The target was an AMIN-like domain-containing protein.

Target sequence: MGDSIDPSPKNRGAVMKHSRSPLHRRRIVALATGALLTAGLAFSASPASAATTTTRTQTPLVVNARWGGHCTYDRLVIDVQGYVPPVTVTPVSELVYDGSGRPVPLAGKYFLEIRLHPAAGHDDAGQNVYQGPRLQKIYLSKLKGIAMTGDYEGYVTFGAAFDTQPTWKTSVLHSPERLVLDFPHPNTC

Starting minibinder sequence: QPPLTPEQRRGMRKFARMLDELEETLRQPQPDAAVVWALLNRLDYVGAPEPRFARRLERLHAMAAQ

Folding the sequences together gives this model.
């Protein structure tokens, strides 16, 4: 018999009653695990990798996702606090949640995985800072849905769904910091 | 029943690692609340891939509530 679903204890009791703990021993591991070895080999200890991280002490925070249709493209905007980190966009045959492998329930025929690293959707206290949709069906000409599919080990991942094979253009805007992906489509205006 | 894809298997291994990390954290004399909170929120969000993982997560929720 299912006990009364615990709608309240999970939210308050799942974390120590003293969630205000000033412990700053965050698992920095989530940042460093993506230590990207471009693995030269003989002198694989490449200082260049270390140099690329020296001026930024804070992991960028992914705080929102937005979208809009234009006459010849659909635009996805990911809002970032800090700086826009490197992004990798990869066609995939299915969307799964990073951290469980469960299928993401977005309909579509084509999918892109959008991966930001280093990045987090939570702050140093472990609290969520991402205010966008976790799973959203979209009714634009090209873009048909998005999901935030992961936030672990310094990787934030999104999935995008399409009914026709996409192409994309990635750009970065500043003040405020934004990752932009544009998905071209035939003129609708 | 079709076999798990490589992506699904990788995700299941990540889930297991997060469960292990959460349990190890909770067994410390003074668990780091930020780590516990981040792991519980993520585990709940991505969802257990199989009933055995769901049962383990439920026990870890109870442990964190003590």
């Amino acid at each position: 018999m299912g006990d009364s679903i615990d709608p309240s204890p999970k939210n308050r009791g799942a974390v120590m009653k003293h969630s205000r703990s000033p412990l700053h021993r965050r698992r920095i591991v989530a940042l460093a695990t993506g230590a990207l070895l471009t693995a030269g080999l003989a002198f694989s200890a490449s200082p260049a990798s270390a140099a690329t991280t020296t001026t930024r002490t804070q992991t960028p925070l992914v705080v929102n996702a937005r979208w809009g249709g234009h006459c010849t493209y659909d635009r996805l905007v990911i809002d970032v606090q800090g700086y826009v980190p490197p992004v990798t966009v990869t066609p995939v045959s299915e969307l799964v949640y990073d951290g469980s492998g469960r299928p993401v329930p977005l309909a579509g025929k084509y999918f892109l995985e959008i991966r930001l690293h280093p990045a987090a959707g939570h702050d140093d206290a472990g609290q969520n800072v991402y205010q966008g949709p976790r799973l959203q069906k979209i009714y634009l000409s090209k873009l048909k849905g998005i999901a935030m599919t992961g936030d672990y080990e310094g990787y934030v991942t999104f999935g995008a769904a399409f009914d026709t094979q996409p192409t994309w253009k990635t750009s970065v805007l500043h003040s405020p910091e934004r990752l932009v992906l544009d998905f071209p489509h035939p003129n609708t205006c | 029943q079709p076999p798990l894809t490589p992506e699904q298997r990788r995700g299941m291994r990540k889930f297991a690692r997060m469960l292990d990390e959460l349990e190890e954290t909770l067994r410390q004399p003074q668990p780091d609340a930020a780590v516990v909170w981040a792991l519980l929120n993520r585990l709940d969000y991505v969802g257990a891939p199989e009933p055995r993982f769901a049962r383990r997560l439920e026990r870890l929720h109870a442990m964190a509530a003590q």

All structures and outcomes described here were computed, and no affinity was measured.

## Variant 1: Y45->F

Introduced into the starting design, Y45->F produced a large loss in predicted binding. On the binder's second helix, Y45 had rested against target Y97, R134 and M148 and hydrogen-bonded to the M148 backbone. Phenylalanine kept the ring without the hydroxyl, and the variant could not be placed reliably on the target. The hydroxyl was therefore probably an important anchor. The starting design remained the running best.

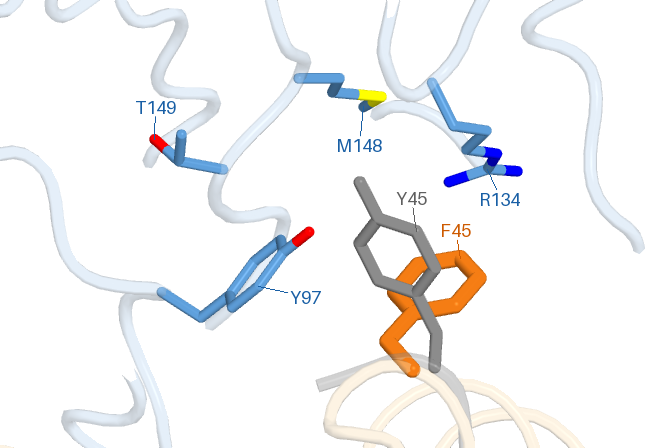
Y45->F laid onto the earlier pose, with the old side chain in gray, the new one in orange, and target Y97, R134, M148 and T149 in blue. Dashes in these pictures mark polar contacts in a single prediction; the discussion ignores those that don't recur across predictions.

## Variant 2: F15->Y

What F15->Y did to predicted binding was weaken it. F15, on the binder's first helix, had lain against target G99 and S100, with a backbone-to-backbone hydrogen bond to G99. The tyrosine variant gave no dependable pose, so contacts could not explain the loss. The added hydroxyl may have been difficult to accommodate, and phenylalanine stayed.

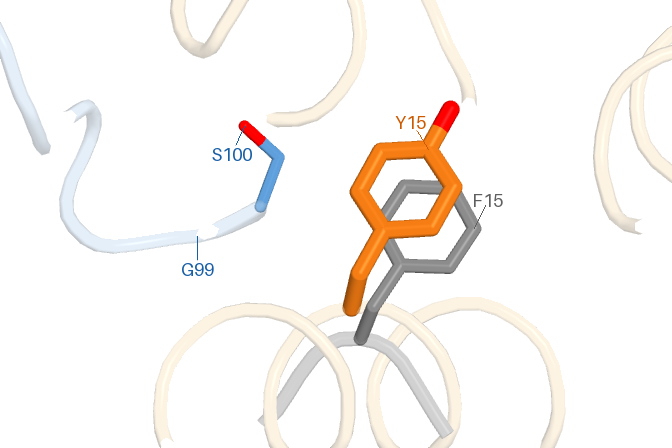
F15->Y beside target G99 and S100.

## Variant 3: W37->R

Taken on its own, W37->R appeared to favor predicted binding strongly. The tryptophan on the second helix had only grazed target A125, G126 and Q127. Arginine lay along G126 and Q127 and hydrogen-bonded to the A125 backbone, suggesting that a long, flexible donor suited this loop.

The pose also shifted. Binder E21 gained a hydrogen bond to target Y152 and binder A38 met target H122, while hydrogen bonds from binder T5 to target E94 and from binder G11 and M12 to target S100 were lost. This variant became the running best.

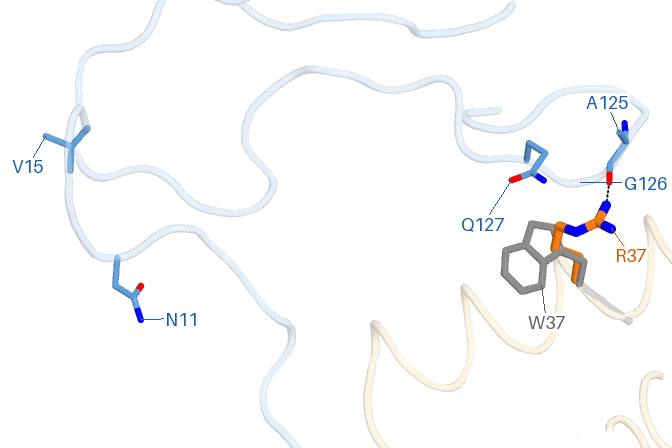
W37->R with target A125, G126 and Q127.

## Variant 4: A38->H

Introduced into the running best, A38->H produced a loss in predicted binding. Alanine on the second helix had sat against target H122. Histidine kept that contact, added a hydrogen bond to it and reached target D151, but the binder moved. Binder G47 lost its backbone hydrogen bond to target S100, although binder T5 and E50 engaged target E94 and R102, respectively. The bulkier side chain may have cost more in overall fit than its contacts repaid, and it was dropped.

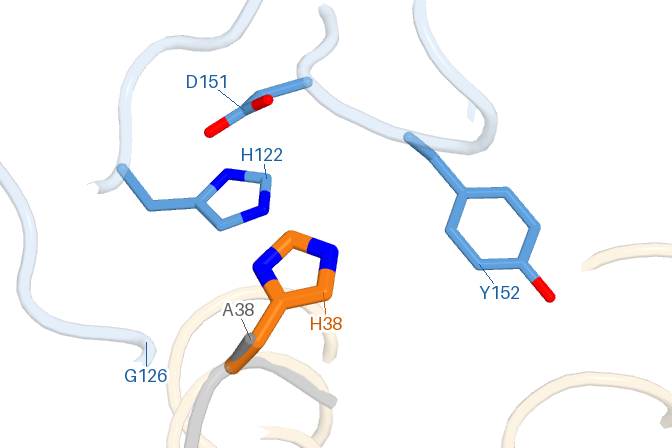
A38->H among target H122, G126, D151 and Y152.

## Variant 5: R42->E

What R42->E did to modelled binding was weaken it sharply. R42, on the binder's second helix, had contacted target D151 and Y152 and hydrogen-bonded to target H122 and the D151 backbone. With glutamate, the binder adopted a different pose in which this residue had no lasting partner. In this sequence, losing the arginine's contacts apparently unsettled the binding arrangement. The running best was unchanged.

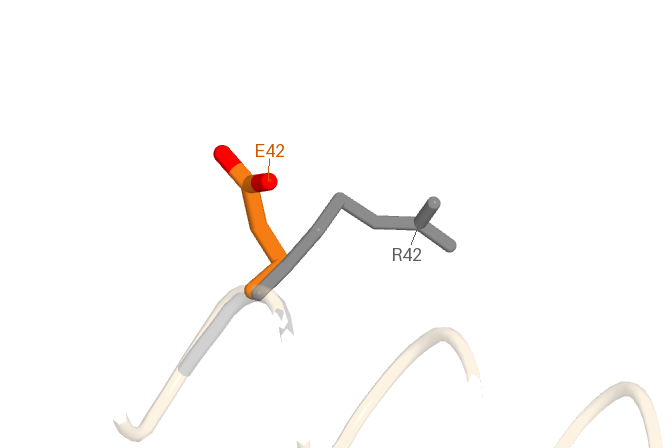
R42->E with the old binder laid onto the new pose and no target residue near enough to draw.

## Variant 6: E7->A

Taken on its own, E7->A appeared to favor predicted binding by a wide margin. Early in the first helix, binder E7 had held a negative charge close to target E94. Alanine hardly reached the target, so the benefit probably came from removing repulsion. Consistent with this, binder T5 and Q8 gained hydrogen bonds to E94, although binder R17 lost its salt bridge to target E153. The replacement joined W37->R in the running best.

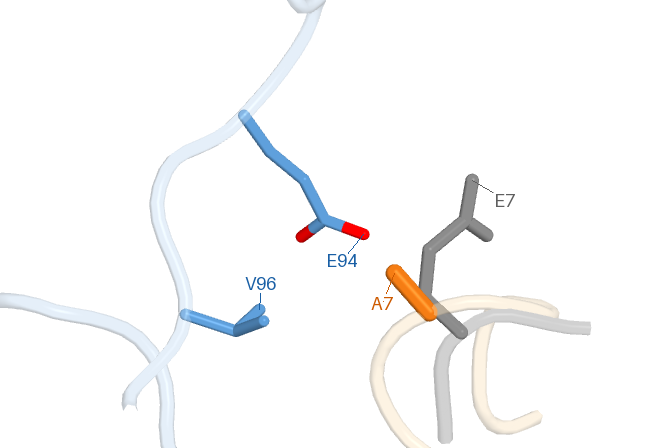
E7->A near target E94 and V96.

## Variant 7: F15->T

Introduced into the running best, F15->T produced a large loss in computed binding. Threonine still touched target S100 and hydrogen-bonded to the backbone of target D98, but gave up phenylalanine's contacts with target G99. The backbone bonds from binder G11 and M12 to S100 also disappeared, and new contacts elsewhere did not compensate. The ring seemed to help seat the first helix against this target loop, and it was retained.

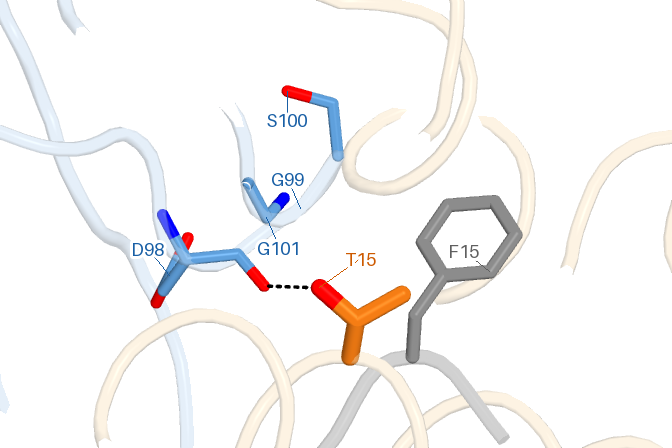
F15->T beside target D98, G99, S100 and G101.

## Variant 8: R37->S

What R37->S did to predicted binding was weaken it. Serine hydrogen-bonded to the backbone of target G126, where arginine had bonded to that of A125, and it no longer reached target Q127. A hydrogen bond alone thus seemed insufficient, with arginine's length probably helping by covering more of the loop. R37 stayed in the binder.

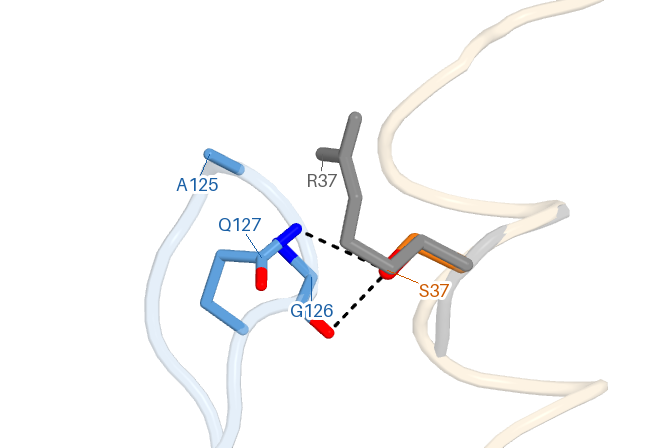
R37->S with target A125, G126 and Q127.

## Variant 9: R17->L

Taken on its own, R17->L appeared to disfavor predicted binding. On the first helix of the running best, R17 had no persistent target contact, and leucine merely brushed target Y152. The local contacts explained little. The cost may have been indirect, since the pose shifted and binder Y45 lost its packing against target M148. The replacement was not kept.

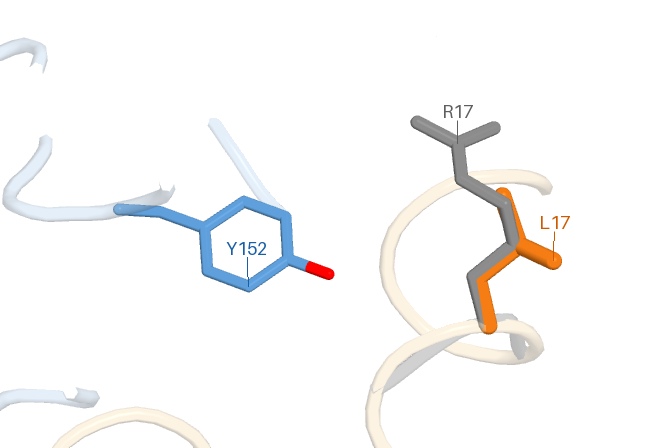
R17->L near target Y152, with the old binder laid onto the new pose.

## Variant 10: Q8->R

Placed in the running best, Q8->R produced a large loss in predicted binding. Glutamine on the first helix had hydrogen-bonded to target E94 and rested on target G101. Arginine formed a salt bridge with E94 but left G101. Although some contacts formed elsewhere, binder T5 lost its packing against E94, and binder G11 and V46 lost backbone hydrogen bonds to target S100 and R102. The charge pair apparently came at the expense of a close fit to the loop, and glutamine stayed.

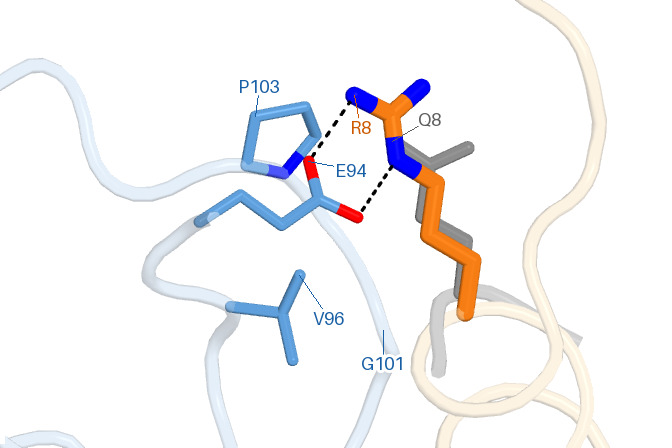
Q8->R among target E94, V96, G101 and P103.

## Variant 11: R42->E

What R42->E did to predicted binding, in a binder now carrying A7, was strengthen it. Arginine had formed a salt bridge with target D151. Glutamate put a like charge there instead, yet kept the packing and the hydrogen bond to the D151 backbone, and also touched target G150. Binder K14 and L39 gained packing against target D98 and Y152, respectively, and binder R17 recovered its salt bridge to target E153. These gains may have outweighed the repulsion, and the variant became the running best.

The same replacement had fared very poorly in variant 5, which differed only at binder position 7. Relieving repulsion there perhaps let the binder hold its pose without R42, a reminder that a replacement's effect can depend on distant residues.

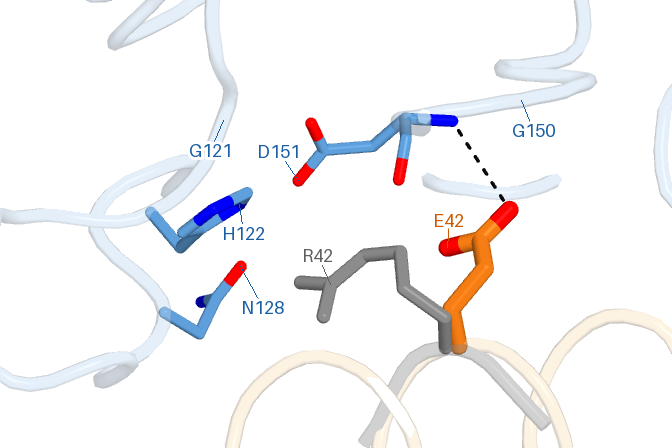
R42->E with target H122, G150 and D151 among the residues drawn.

## Variant 12: E21->K

Taken on its own, E21->K appeared to be about neutral for predicted binding. Glutamate on the first helix had hydrogen-bonded to target Y152, which lysine only skimmed. The salt bridge from binder R17 to target E153 was lost too. Neither interaction seemed essential, and the running best kept E21.

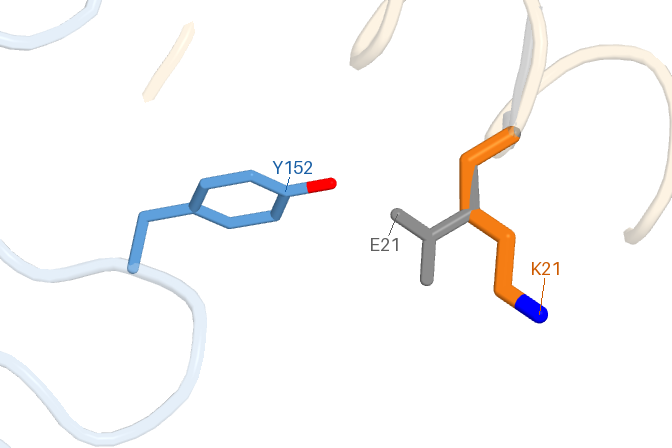
E21->K beside target Y152.

## Variant 13: R17->K

Introduced into the running best, R17->K produced essentially no net change in predicted binding. Lysine took over arginine's salt bridge with target E153. Either long, positive side chain apparently served here, whereas leucine had done worse in an earlier sequence. The binder kept R17.

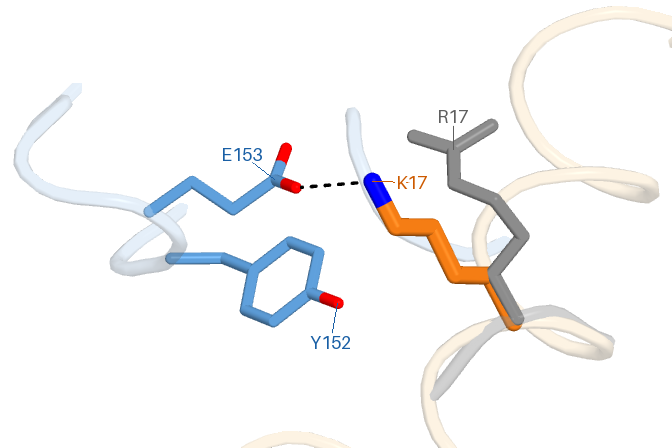
R17->K near target Y152 and E153.

## Variant 14: F15->E

What F15->E did to modelled binding was weaken it. Glutamate touched target S100 but lost phenylalanine's contacts with target G99. Binder G11 lost its backbone bond to S100, and binder Y45 let go of target M148. As with threonine, a polar side chain seemed unable to support the fit that the nonpolar ring had given. The replacement was set aside.

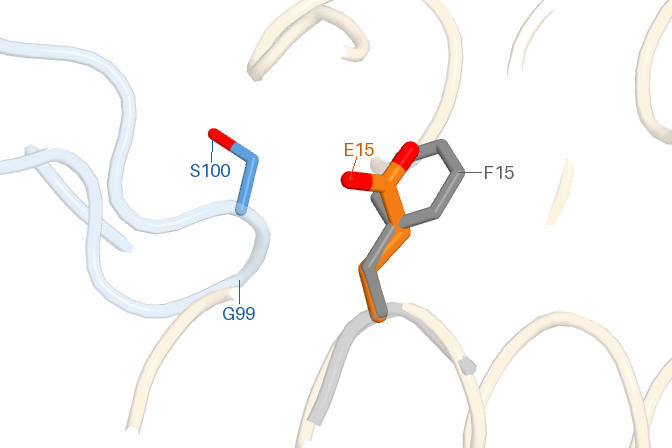
F15->E beside target G99 and S100.

## Variant 15: V46->D

Taken on its own, V46->D appeared to disfavor predicted binding. At the end of the second helix, valine had nestled against target Y97, G99 and S100, while its backbone hydrogen-bonded to target S100 and R102. Aspartate still touched Y97 and bonded to S100 and R102, but lost the packing against G99 and S100. That loss, together with the cost of stripping water from a charged group, probably accounted for the result. Valine stayed.

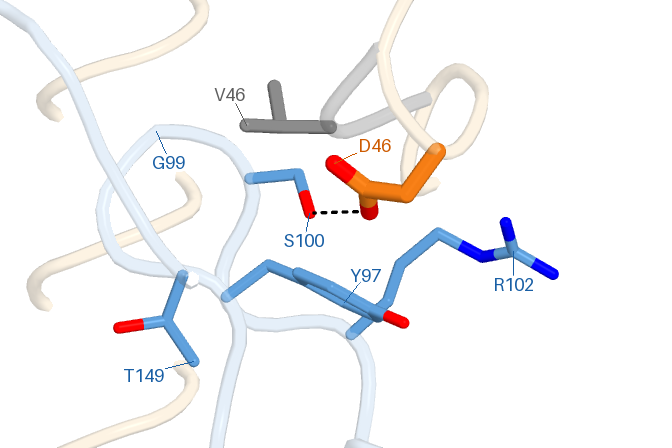
V46->D among target Y97, G99, S100, R102 and T149.

## Variant 16: K14->Q

Introduced into the running best, K14->Q produced a large loss in predicted binding. Lysine on the first helix had stretched along target D98, G99 and Y152 and formed a salt bridge with D98. With the shorter, uncharged glutamine, no trustworthy pose emerged. Charge and reach may both have mattered, though this variant could not separate them. Lysine was retained.

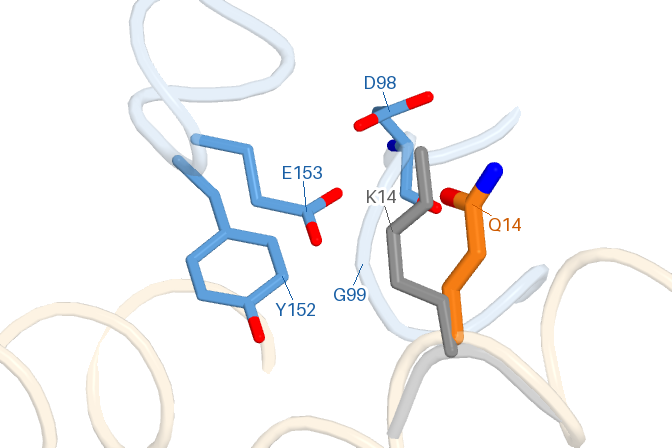
K14->Q laid onto the earlier pose, with target D98, G99, Y152 and E153.

## Variant 17: E42->F

What E42->F did to computed binding was weaken it. Phenylalanine removed the like charge beside target D151 and extended the contacts to target G99 and Y152, but lost the hydrogen bond to the D151 backbone. The pose shifted, and binder K14 and L39 lost their packing against target D98 and Y152, respectively. The ring may have displaced useful neighboring contacts, and it was not carried forward.

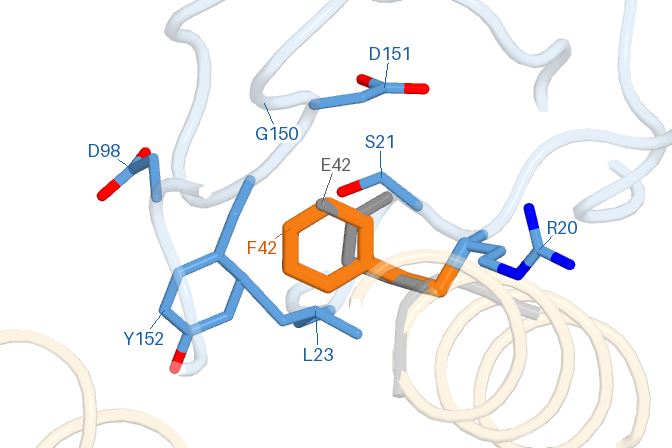
E42->F with target D98, G150, D151 and Y152 among the residues drawn.

## The overall best design

The overall best was variant 11, carrying E7->A/W37->R/R42->E. Its predicted binding was far better than that of the starting design, and its interface was modelled with confidence.

Final sequence: QPPLTPAQRRGMRKFARMLDELEETLRQPQPDAAVVRALLNELDYVGAPEPRFARRLERLHAMAAQ

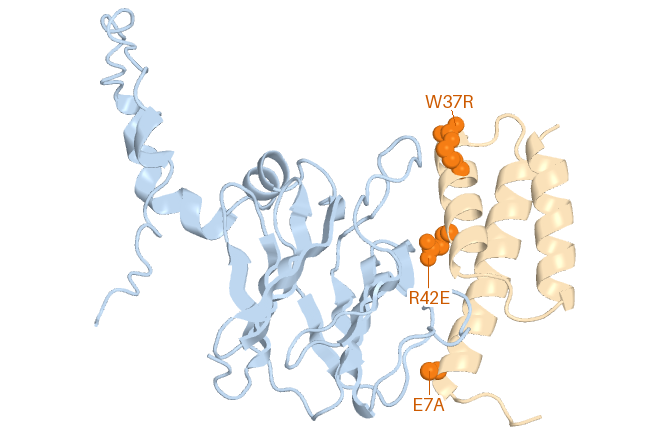
The whole final complex, with the target in pale blue, the binder in pale orange and the side chains of E7->A/W37->R/R42->E as orange spheres.

## What the predictions favored

The predictions favored a binder seated closely against the target loop from Y97 to R102, held by backbone hydrogen bonds from binder G11, M12, F15, V46 and G47. The side chains that seemed to carry this interface were a positive K14 facing target D98, a nonpolar aromatic F15 and a compact, nonpolar V46 against target G99 and S100, and Y45 with its hydroxyl available to the backbone of target M148.

Around this core, they favored a small, uncharged residue at binder position 7, glutamine at 8, a long arginine at 37 along target A125 to Q127, and alanine over histidine at 38. At binder position 42, glutamate bonded to the target D151 backbone did best, but only with A7 in place. Binder position 17 accepted arginine or lysine, and 21 tolerated either charge.

The predictions argued against a negative charge at binder position 7 beside target E94, polar replacements at binder positions 15 and 46, and removing the charge of K14 or the hydroxyl of Y45. They also disfavored arginine at binder position 8, histidine at 38 and phenylalanine at 42, each of which gained local interactions while its neighbors lost others.